# Substitutions in a nanobody against a RelE/ParE family toxin

Our target is a type II toxin-antitoxin system RelE/ParE family toxin from Flavobacteriia.

Target sequence: MVYKLEIWNKAKIEIIEGYFWYESKKSNLGFEFIEEVEEMFEYINKYPEHYQIKYKERYREAVLKRFPYLIIYEIIQQTMVVYAVFPTKDYPNKKPT

Starting nanobody, numbered sequentially along the chain: QVQLVESGGGMVQPGGSLRLSCAASGFTFNNFIMAWVRRAPGKGPEWVSTIIVRSGTTYYADSVKGRFTISRDNAKNTLYLQMNSLKPEDTALYYCARDSDSSSNLLDALFGYWGQGTQVTVSS

Backbone model:
């Protein structure tokens, strides 16, 4: 079955900021960023345990292919909970506590 | 009820300036990303500028960088767009927009609420 997707407000804002950052560099680049984020959500839905638990025995990290971003999430029952989406270069400072 | 009311449009000569305002009500203004979007005659919506809720960071479409400045006054629940060095290609209906509360389609969430728009016409 398809997992329910829950995106925390912090992560939603981070995704939207990423969209506008890329769109400000080149028209339609923000759209391409969103497409890759959505494709990763679909991939995780299909293979929810593909990425191993990495942090505090609960958080998983998915790395985008084209855009240097991390998605921090957890699988809780039948829900994928997305906590953060941020550039790889910000890794230690943006992890959930 | 979310309401966004744009004002400050008008006719101006090339090289002129205008300041658009957007009065917001029905939501906690500081909690949402705000944007300006424009629609020129015969064209679809074009993103102009965005201000991020948490950081206050601003972003601009390449076509308006250096000429337009987005800002907001949280005490007045008002979003602004200062438009300088206006060109005929800036002629459009300008909308204030707020992100939606939720959607699995992230692009639809970016511009969930719109005002009625304010017309800007730049011509000799």
């Amino acid at each position: 079955m398809v997992y329910k997707l829950e995106i925390w407000n912090k992560a939603k804002i981070e995704i939207i900021e990423g969209y506008f950052w890329y769109e400000s560099k080149k028209s339609n680049l923000g759209f391409e960023f969103i497409e890759e984020v959505e494709e990763m959500f679909e991939y995780i839905n299909k293979y929810p345990e593909h990425y191993q638990i990495k942090y505090k025995e609960r958080y998983r990290e998915a790395v985008l292919k084209r855009f240097p971003y991390l998605i921090i999430y957890e699988i809780i029952q039948q829900t994928m909970v997305v906590y953060a989406v941020f550039p790889t270069k910000d890794y230690p400072n943006k992890k959930p506590t | 009820q979310v309401q966004l009311v744009e004002s400050g449009g008008g006719m101006v000569q090339p090289g002129g300036s205008l300041r658009l305002s957007c009065a917001a009500s029905g939501f906690t203004f500081n909690n949402f990303i705000m944007a300006w979007v424009r629609r020129a005659p015969g064209k679809g919506p074009e993103w102009v500028s965005t201000i991020i809720v948490r950081s206050g960071t601003t972003y601009y479409a390449d076509s308006v960088k250096g000429r337009f400045t987005i800002s907001r006054d949280n005490a007045k629940n008002t979003l602004y767009l200062q438009m300088n060095s206006l060109k005929p290609e800036d002629t459009a209906l300008y909308y204030c927009a707020r992100d939606s509360d939720s959607s699995s389609n992230l692009l639809d969430a970016l511009f969930g609420y719109w005002g009625q728009g304010t017309q800007v016409t730049v011509s000799s």

All structures and binding effects here are computed rather than measured, and may be mistaken.

1. Carrying Val53Leu, Ser104Lys and Phe111Tyr, the binder forms a weaker predicted interaction than the starting design, which remains our incumbent. Originally, Val53 in CDR2 rests on target Ile13, while in CDR3 Phe111 meets target Phe20 and Ser104 has no steady partner. The variant cannot be placed confidently on the target, and we cannot single out one substitution.

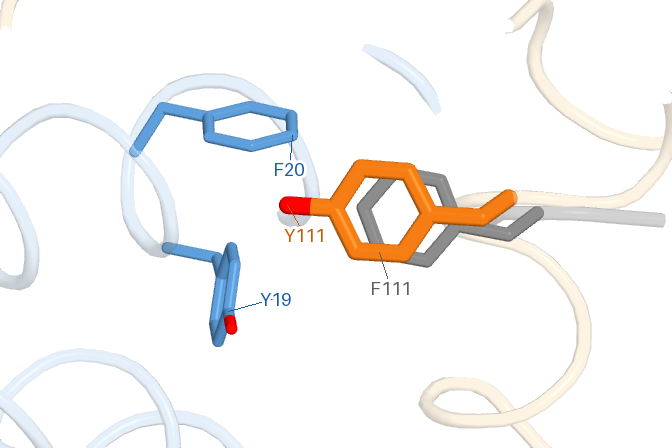
Phe111Tyr, with the old side chain gray, the new one orange, and target Tyr19 and Phe20 blue. Only one of the repeated predictions is pictured each time, with dashes for its possible hydrogen bonds; the text follows the consensus of the predictions, so the two can differ.

2. With Leu110Lys, predicted binding suffers. This CDR3 leucine lies against target Ile16 and Tyr19, and the lysine variant finds no convincing pose. The likely cost is putting a charge against a hydrophobic helix face.

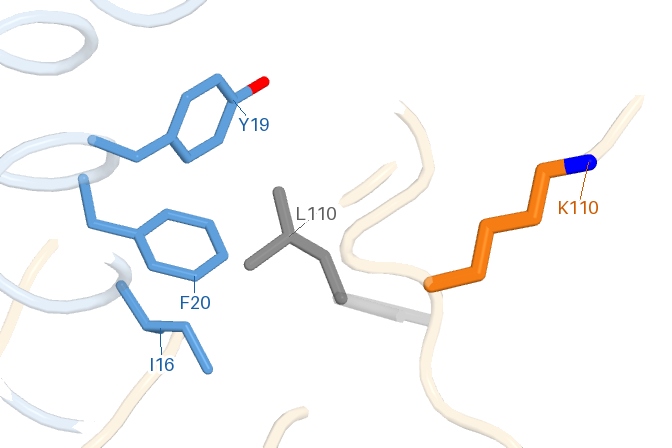
Leu110Lys beside target Ile16, Tyr19 and Phe20.

3. Variant Leu110Tyr also behaves as a compromised binder in the model. Leucine's packing on target Ile16 and Tyr19 again gives way to an uncertain pose. Tyrosine is uncharged, so this position probably cares about size and shape too.

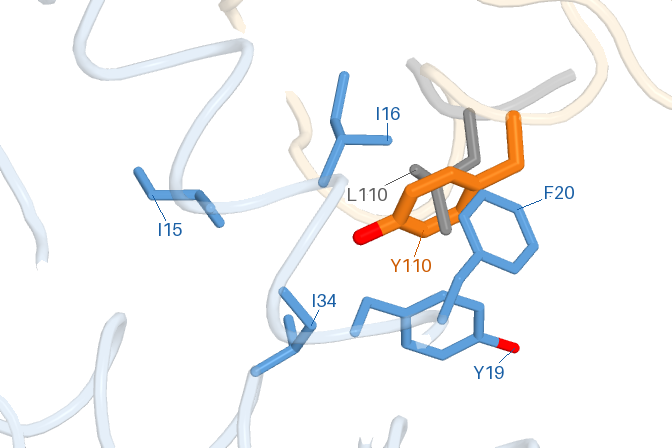
Leu110Tyr with target Ile15, Ile16, Tyr19, Phe20 and Ile34.

4. Applied together, Ile33Leu, Ile52Asn and Leu110Tyr are predicted to be detrimental. In the incumbent, Ile33 in CDR1 touches target Ile13 and Ile16, and Ile52 in CDR2 touches target Glu17. No reliable complex emerges for the variant. Leu110Tyr is unfavorable alone, and its companions fail to rescue it.

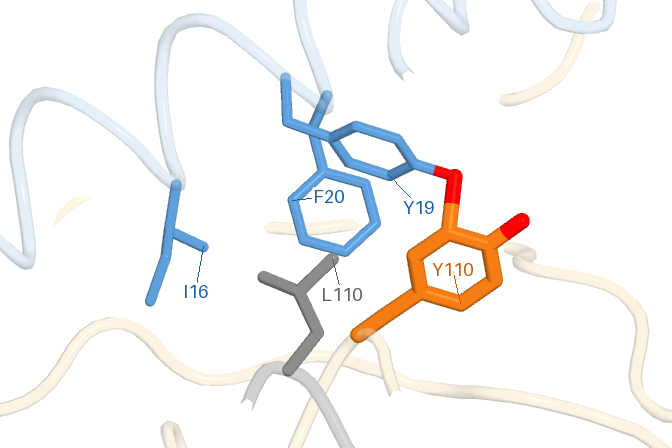
Leu110Tyr with target Ile16, Tyr19 and Phe20.

5. Our model suggests that Ser55Gly hinders recognition of the target. Ser55 in CDR2 has no lasting target contact, yet the pose becomes uncertain with glycine. Contacts do not explain this, though glycine may loosen the loop.

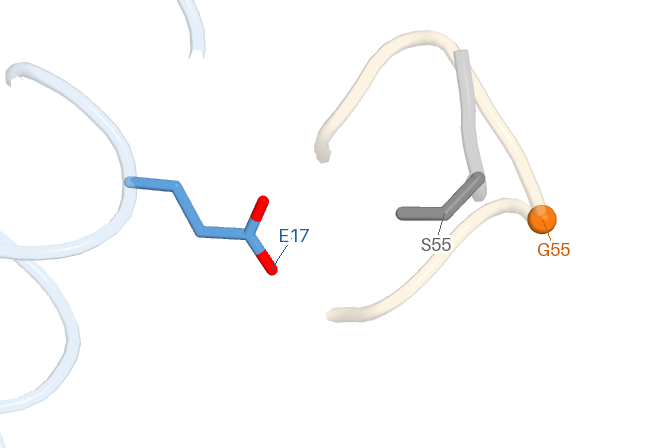
Ser55Gly near target Glu17.

6. Carrying Ser104Lys alone, the binder roughly matches the incumbent in predicted binding. Neither side chain engages the target steadily, and serine stays. This points to Val53Leu, Phe111Tyr or both as the likelier trouble in the first variant.

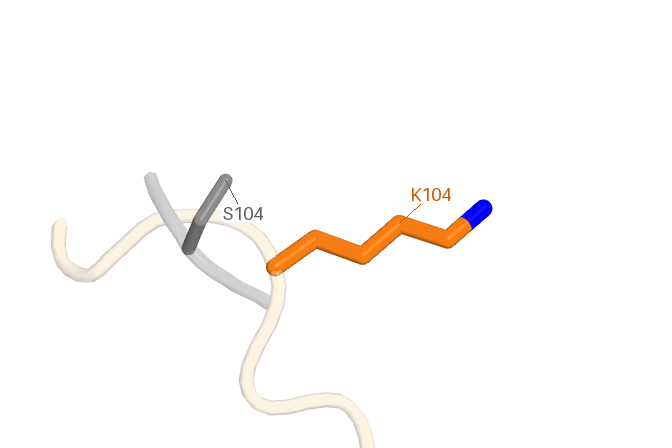
Ser104Lys, with no target residue close enough to draw.

7. With Phe32Asp, Ser100Gly and Asp108Glu, predicted binding improves greatly, and all three enter the new incumbent. Binder positions 32 and 108 have no steady target contact before or after, and position 100 keeps its backbone hydrogen bond to target Lys12. What changes is the pose. The binder's Asn31 gains a backbone hydrogen bond to target Asn9, and its Ile33 reaches target Lys12. Framework Trp47 trades target Glu23 and Ser24 for Ile16, while binder Thr50 leaves target Phe20. The substitutions may act by reshaping CDR1 and CDR3, but none can take individual credit.

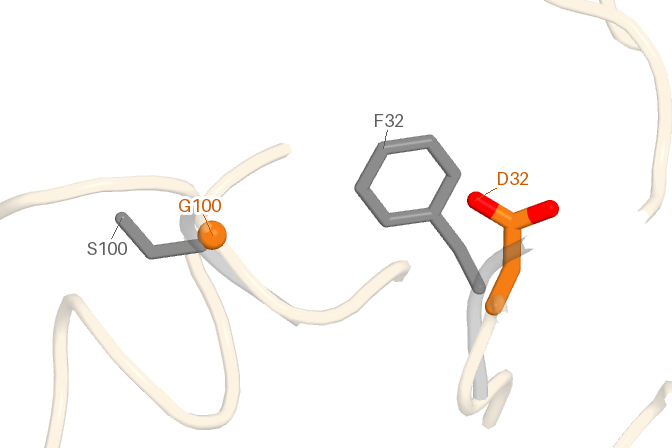
Ser100Gly and Phe32Asp, with the old binder laid onto the new pose.

8. Applied to this incumbent, Ser102Arg, Leu106Tyr and Leu110Trp are predicted to be highly detrimental. Binder Ser102 only grazes target Lys4 and Leu5, but Leu106 nestles among target Ile15, Ile34, Val37, Glu38 and Phe41, and Leu110 now lies on target Lys12 and Ile16. With three larger side chains, the model finds no dependable pose. Crowding at the leucine sites is a plausible cause.

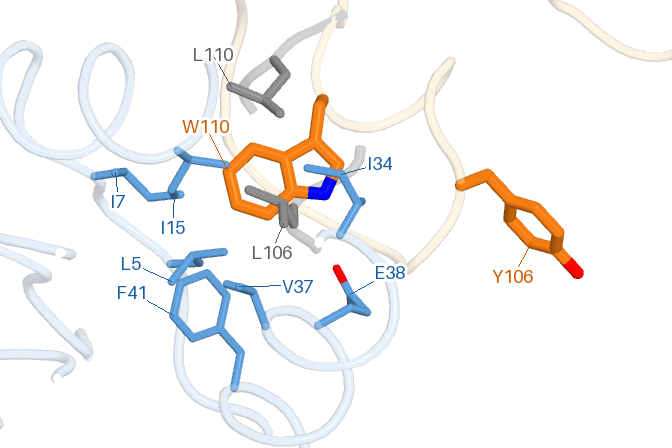
Leu106Tyr and Leu110Trp laid onto the earlier pose, with target Leu5, Ile7, Ile15, Ile34, Val37, Glu38 and Phe41.

9. Our model suggests that Asn31Leu leaves recognition about the same. This CDR1 position bonds to target Asn9 through its backbone, which leucine can do too. The incumbent keeps asparagine.

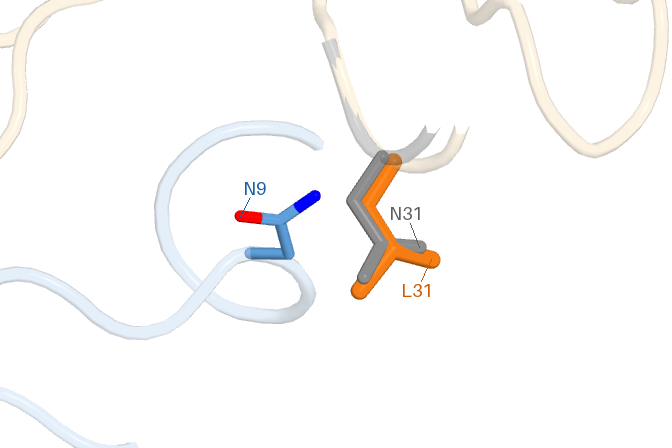
Asn31Leu beside target Asn9.

10. Carrying Asp101Tyr, the binder forms a far weaker predicted interaction. Asp101 only brushes target Leu5, and tyrosine finds no steady partner. Further along CDR3, however, Leu106 loses its backbone hydrogen bond to target Glu38. We can infer that the aspartate helps maintain the loop's shape, or that the bulky ring distorts it.

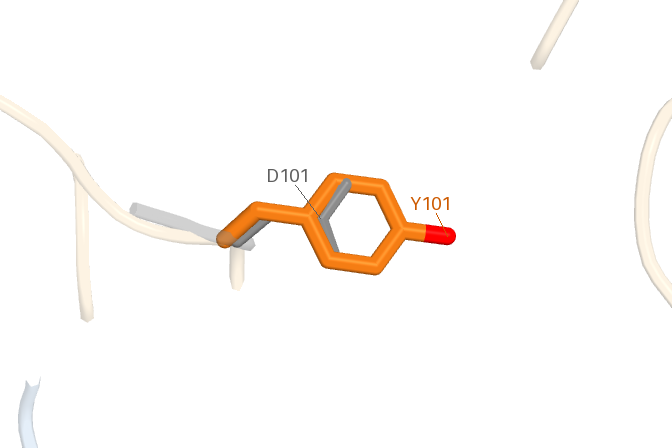
Asp101Tyr, with no target residue close enough to draw.

11. With Asn31Asp, predicted binding improves, and this variant becomes the incumbent. The backbone hydrogen bond to target Asn9 persists, as it does with leucine, so contacts do not explain the gain. Perhaps the negative charge is drawn at a distance toward the lysines on that target helix.

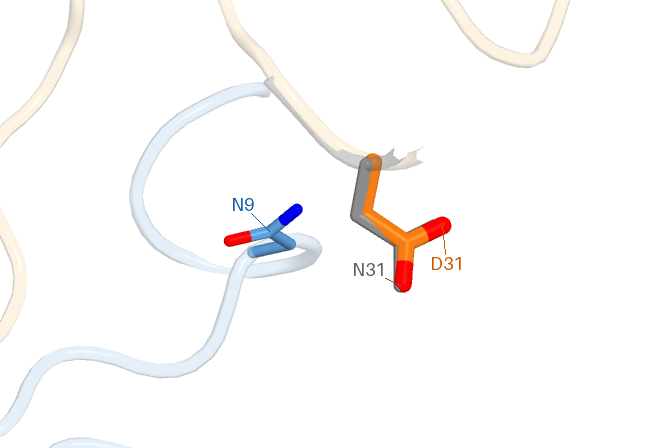
Asn31Asp beside target Asn9.

12. The variant with Asp31Tyr, Ser104Trp and Leu106Trp behaves as a severely compromised binder in the model. Binder position 31 loses its bond to target Asn9. Trp104 lies on target Val2 and Lys4, where serine only skimmed Met1. Trp106 reaches target Leu5 and still touches Glu38 and Phe41, but gives up Ile15, Ile34, Val37 and the backbone bond to Glu38. Binder Leu110 also leaves target Ile16. The new contacts, including some from binder Pro45 and Ser102, apparently cannot repay these losses.

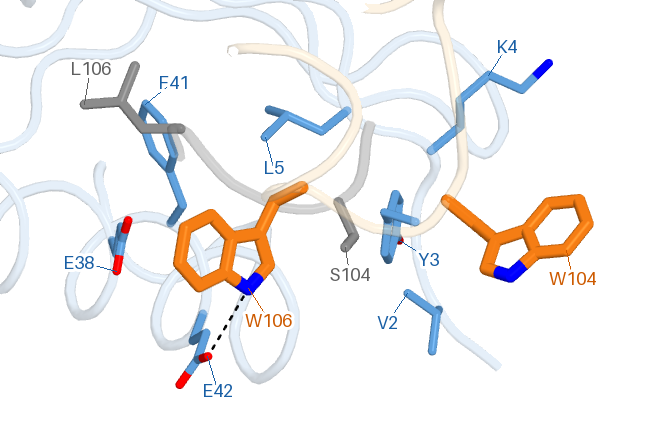
Leu106Trp and Ser104Trp, the old binder laid onto the new pose, with target Val2, Tyr3, Lys4, Leu5, Glu38, Phe41 and Glu42.

13. Applied to the incumbent, Gly100Ala is predicted to be detrimental. The backbone bond to target Lys12 survives, and binder Ser102 even gains packing on target Lys4, so the contacts offer no explanation. Glycine may allow a backbone conformation that even a methyl group disfavors.

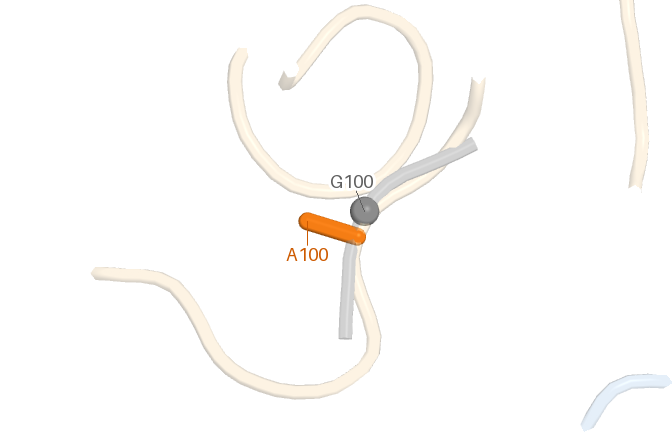
Gly100Ala, with no target residue close enough to draw.

14. Our model suggests that Leu106Tyr greatly hinders recognition. Leucine fills the hollow lined by target Ile15, Ile34, Val37, Glu38 and Phe41, whereas the tyrosine variant has no trustworthy placement. Here the substitution stands alone, and it supports what variants 8 and 12 suggest: this pocket seems to suit a branched aliphatic side chain better than a large ring.

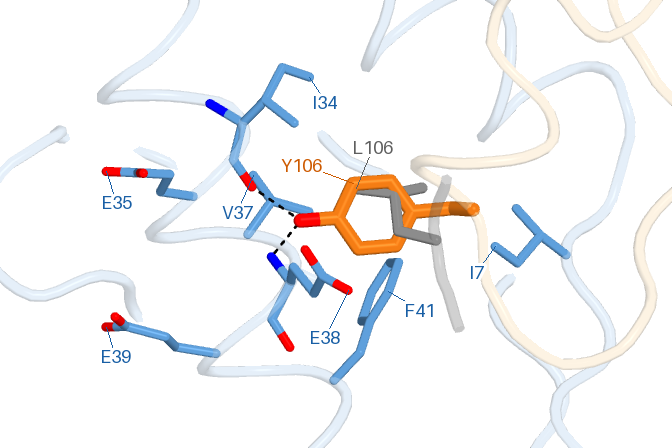
Leu106Tyr with target Ile7, Ile34, Glu35, Val37, Glu38, Glu39 and Phe41.

15. Carrying Ser102Thr, Ser104Asp and Ala109Gly, the binder forms a far weaker predicted interaction. Binder positions 102 and 104 still make only glancing contacts, with Asp104 now near the like-charged target Glu38. Gly109 loses alanine's packing on target Ile7. The pose shifts, bringing binder Val37 and Pro45 onto target Phe20, while the binder's Asp31, Ile33 and Trp47 let go of target Asn9, Ile16 and Tyr19, respectively. The missing methyl group and the added charge are both suspects.

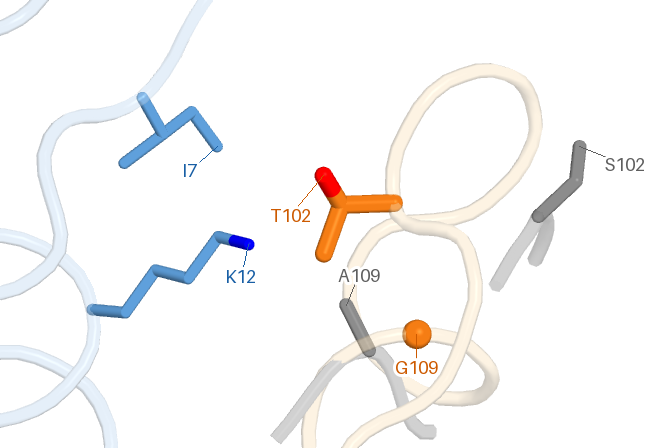
Ser102Thr and Ala109Gly, the old binder laid onto the new pose, with target Ile7 and Lys12.

16. With Ser102Thr, Ser103Gly and Asn105Asp, predicted binding suffers. Thr102 settles against target Glu6, and Gly103 keeps serine's backbone-to-backbone hydrogen bond with target Leu5. But where neutral Asn105 lightly touched target Glu38, aspartate puts two negative charges close together. Packing also rearranges, with binder Leu106 losing target Ile15. Repulsion is a reasonable explanation, although no variant isolates it.

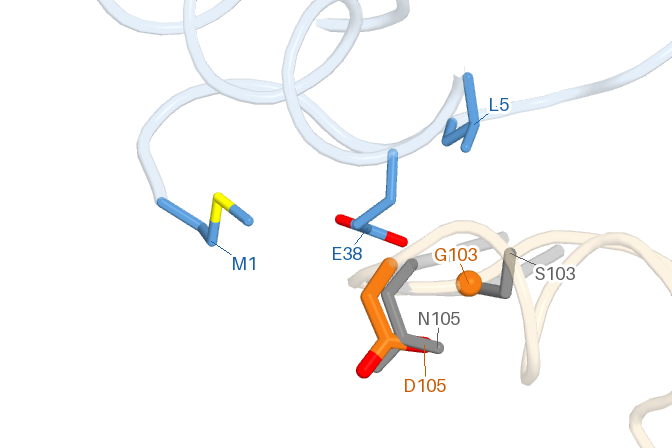
Asn105Asp and Ser103Gly with target Met1, Leu5 and Glu38.

The best design overall is variant 11, which carries Asn31Asp, Phe32Asp, Ser100Gly and Asp108Glu and is predicted to bind far better than the start.

Final sequence: QVQLVESGGGMVQPGGSLRLSCAASGFTFNDDIMAWVRRAPGKGPEWVSTIIVRSGTTYYADSVKGRFTISRDNAKNTLYLQMNSLKPEDTALYYCARDGDSSSNLLEALFGYWGQGTQVTVSS

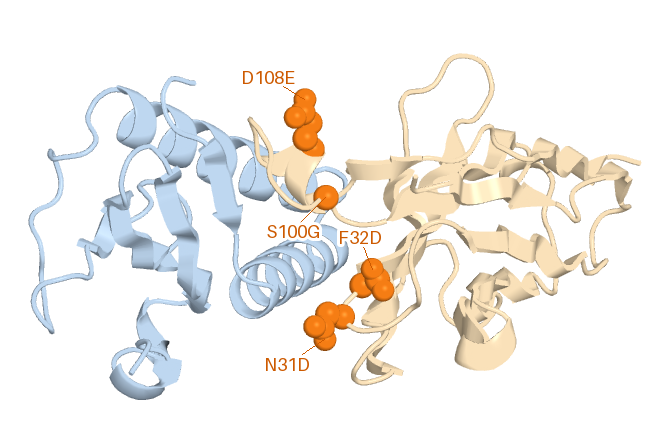
The whole final complex, with the target pale blue, the binder pale orange and the side chains that differ from the start as orange spheres.

So what does this target want? The predictions favor two leucines in CDR3: Leu106 in the pocket between the target's helices, with its backbone bonded to target Glu38, and Leu110 against target Lys12 and Ile16. Around them, the binder's Ile33, Trp47, Thr50, Ile52 and Tyr59 cover the target helix from Lys12 to Phe20, and its Ala109 meets target Ile7. Binder Asp99 forms a salt bridge with target Lys12, Tyr59 hydrogen-bonds to target Glu17, and the Ser103 backbone pairs with target Leu5. These supporting roles rest on the modelled structure, since none of those positions is varied alone.

The predictions also favor aspartate at binder positions 31 and 101 and glycine at 100, while Asp32 and Glu108 are supported only as part of a group. They disfavor large aromatics at 106 and 110, lysine at 110, glycine at 55 and, more tentatively, acidic side chains near target Glu38. Against this toxin, the computed gains come from keeping the hydrophobic side chains at the interface and adjusting the loop residues around them.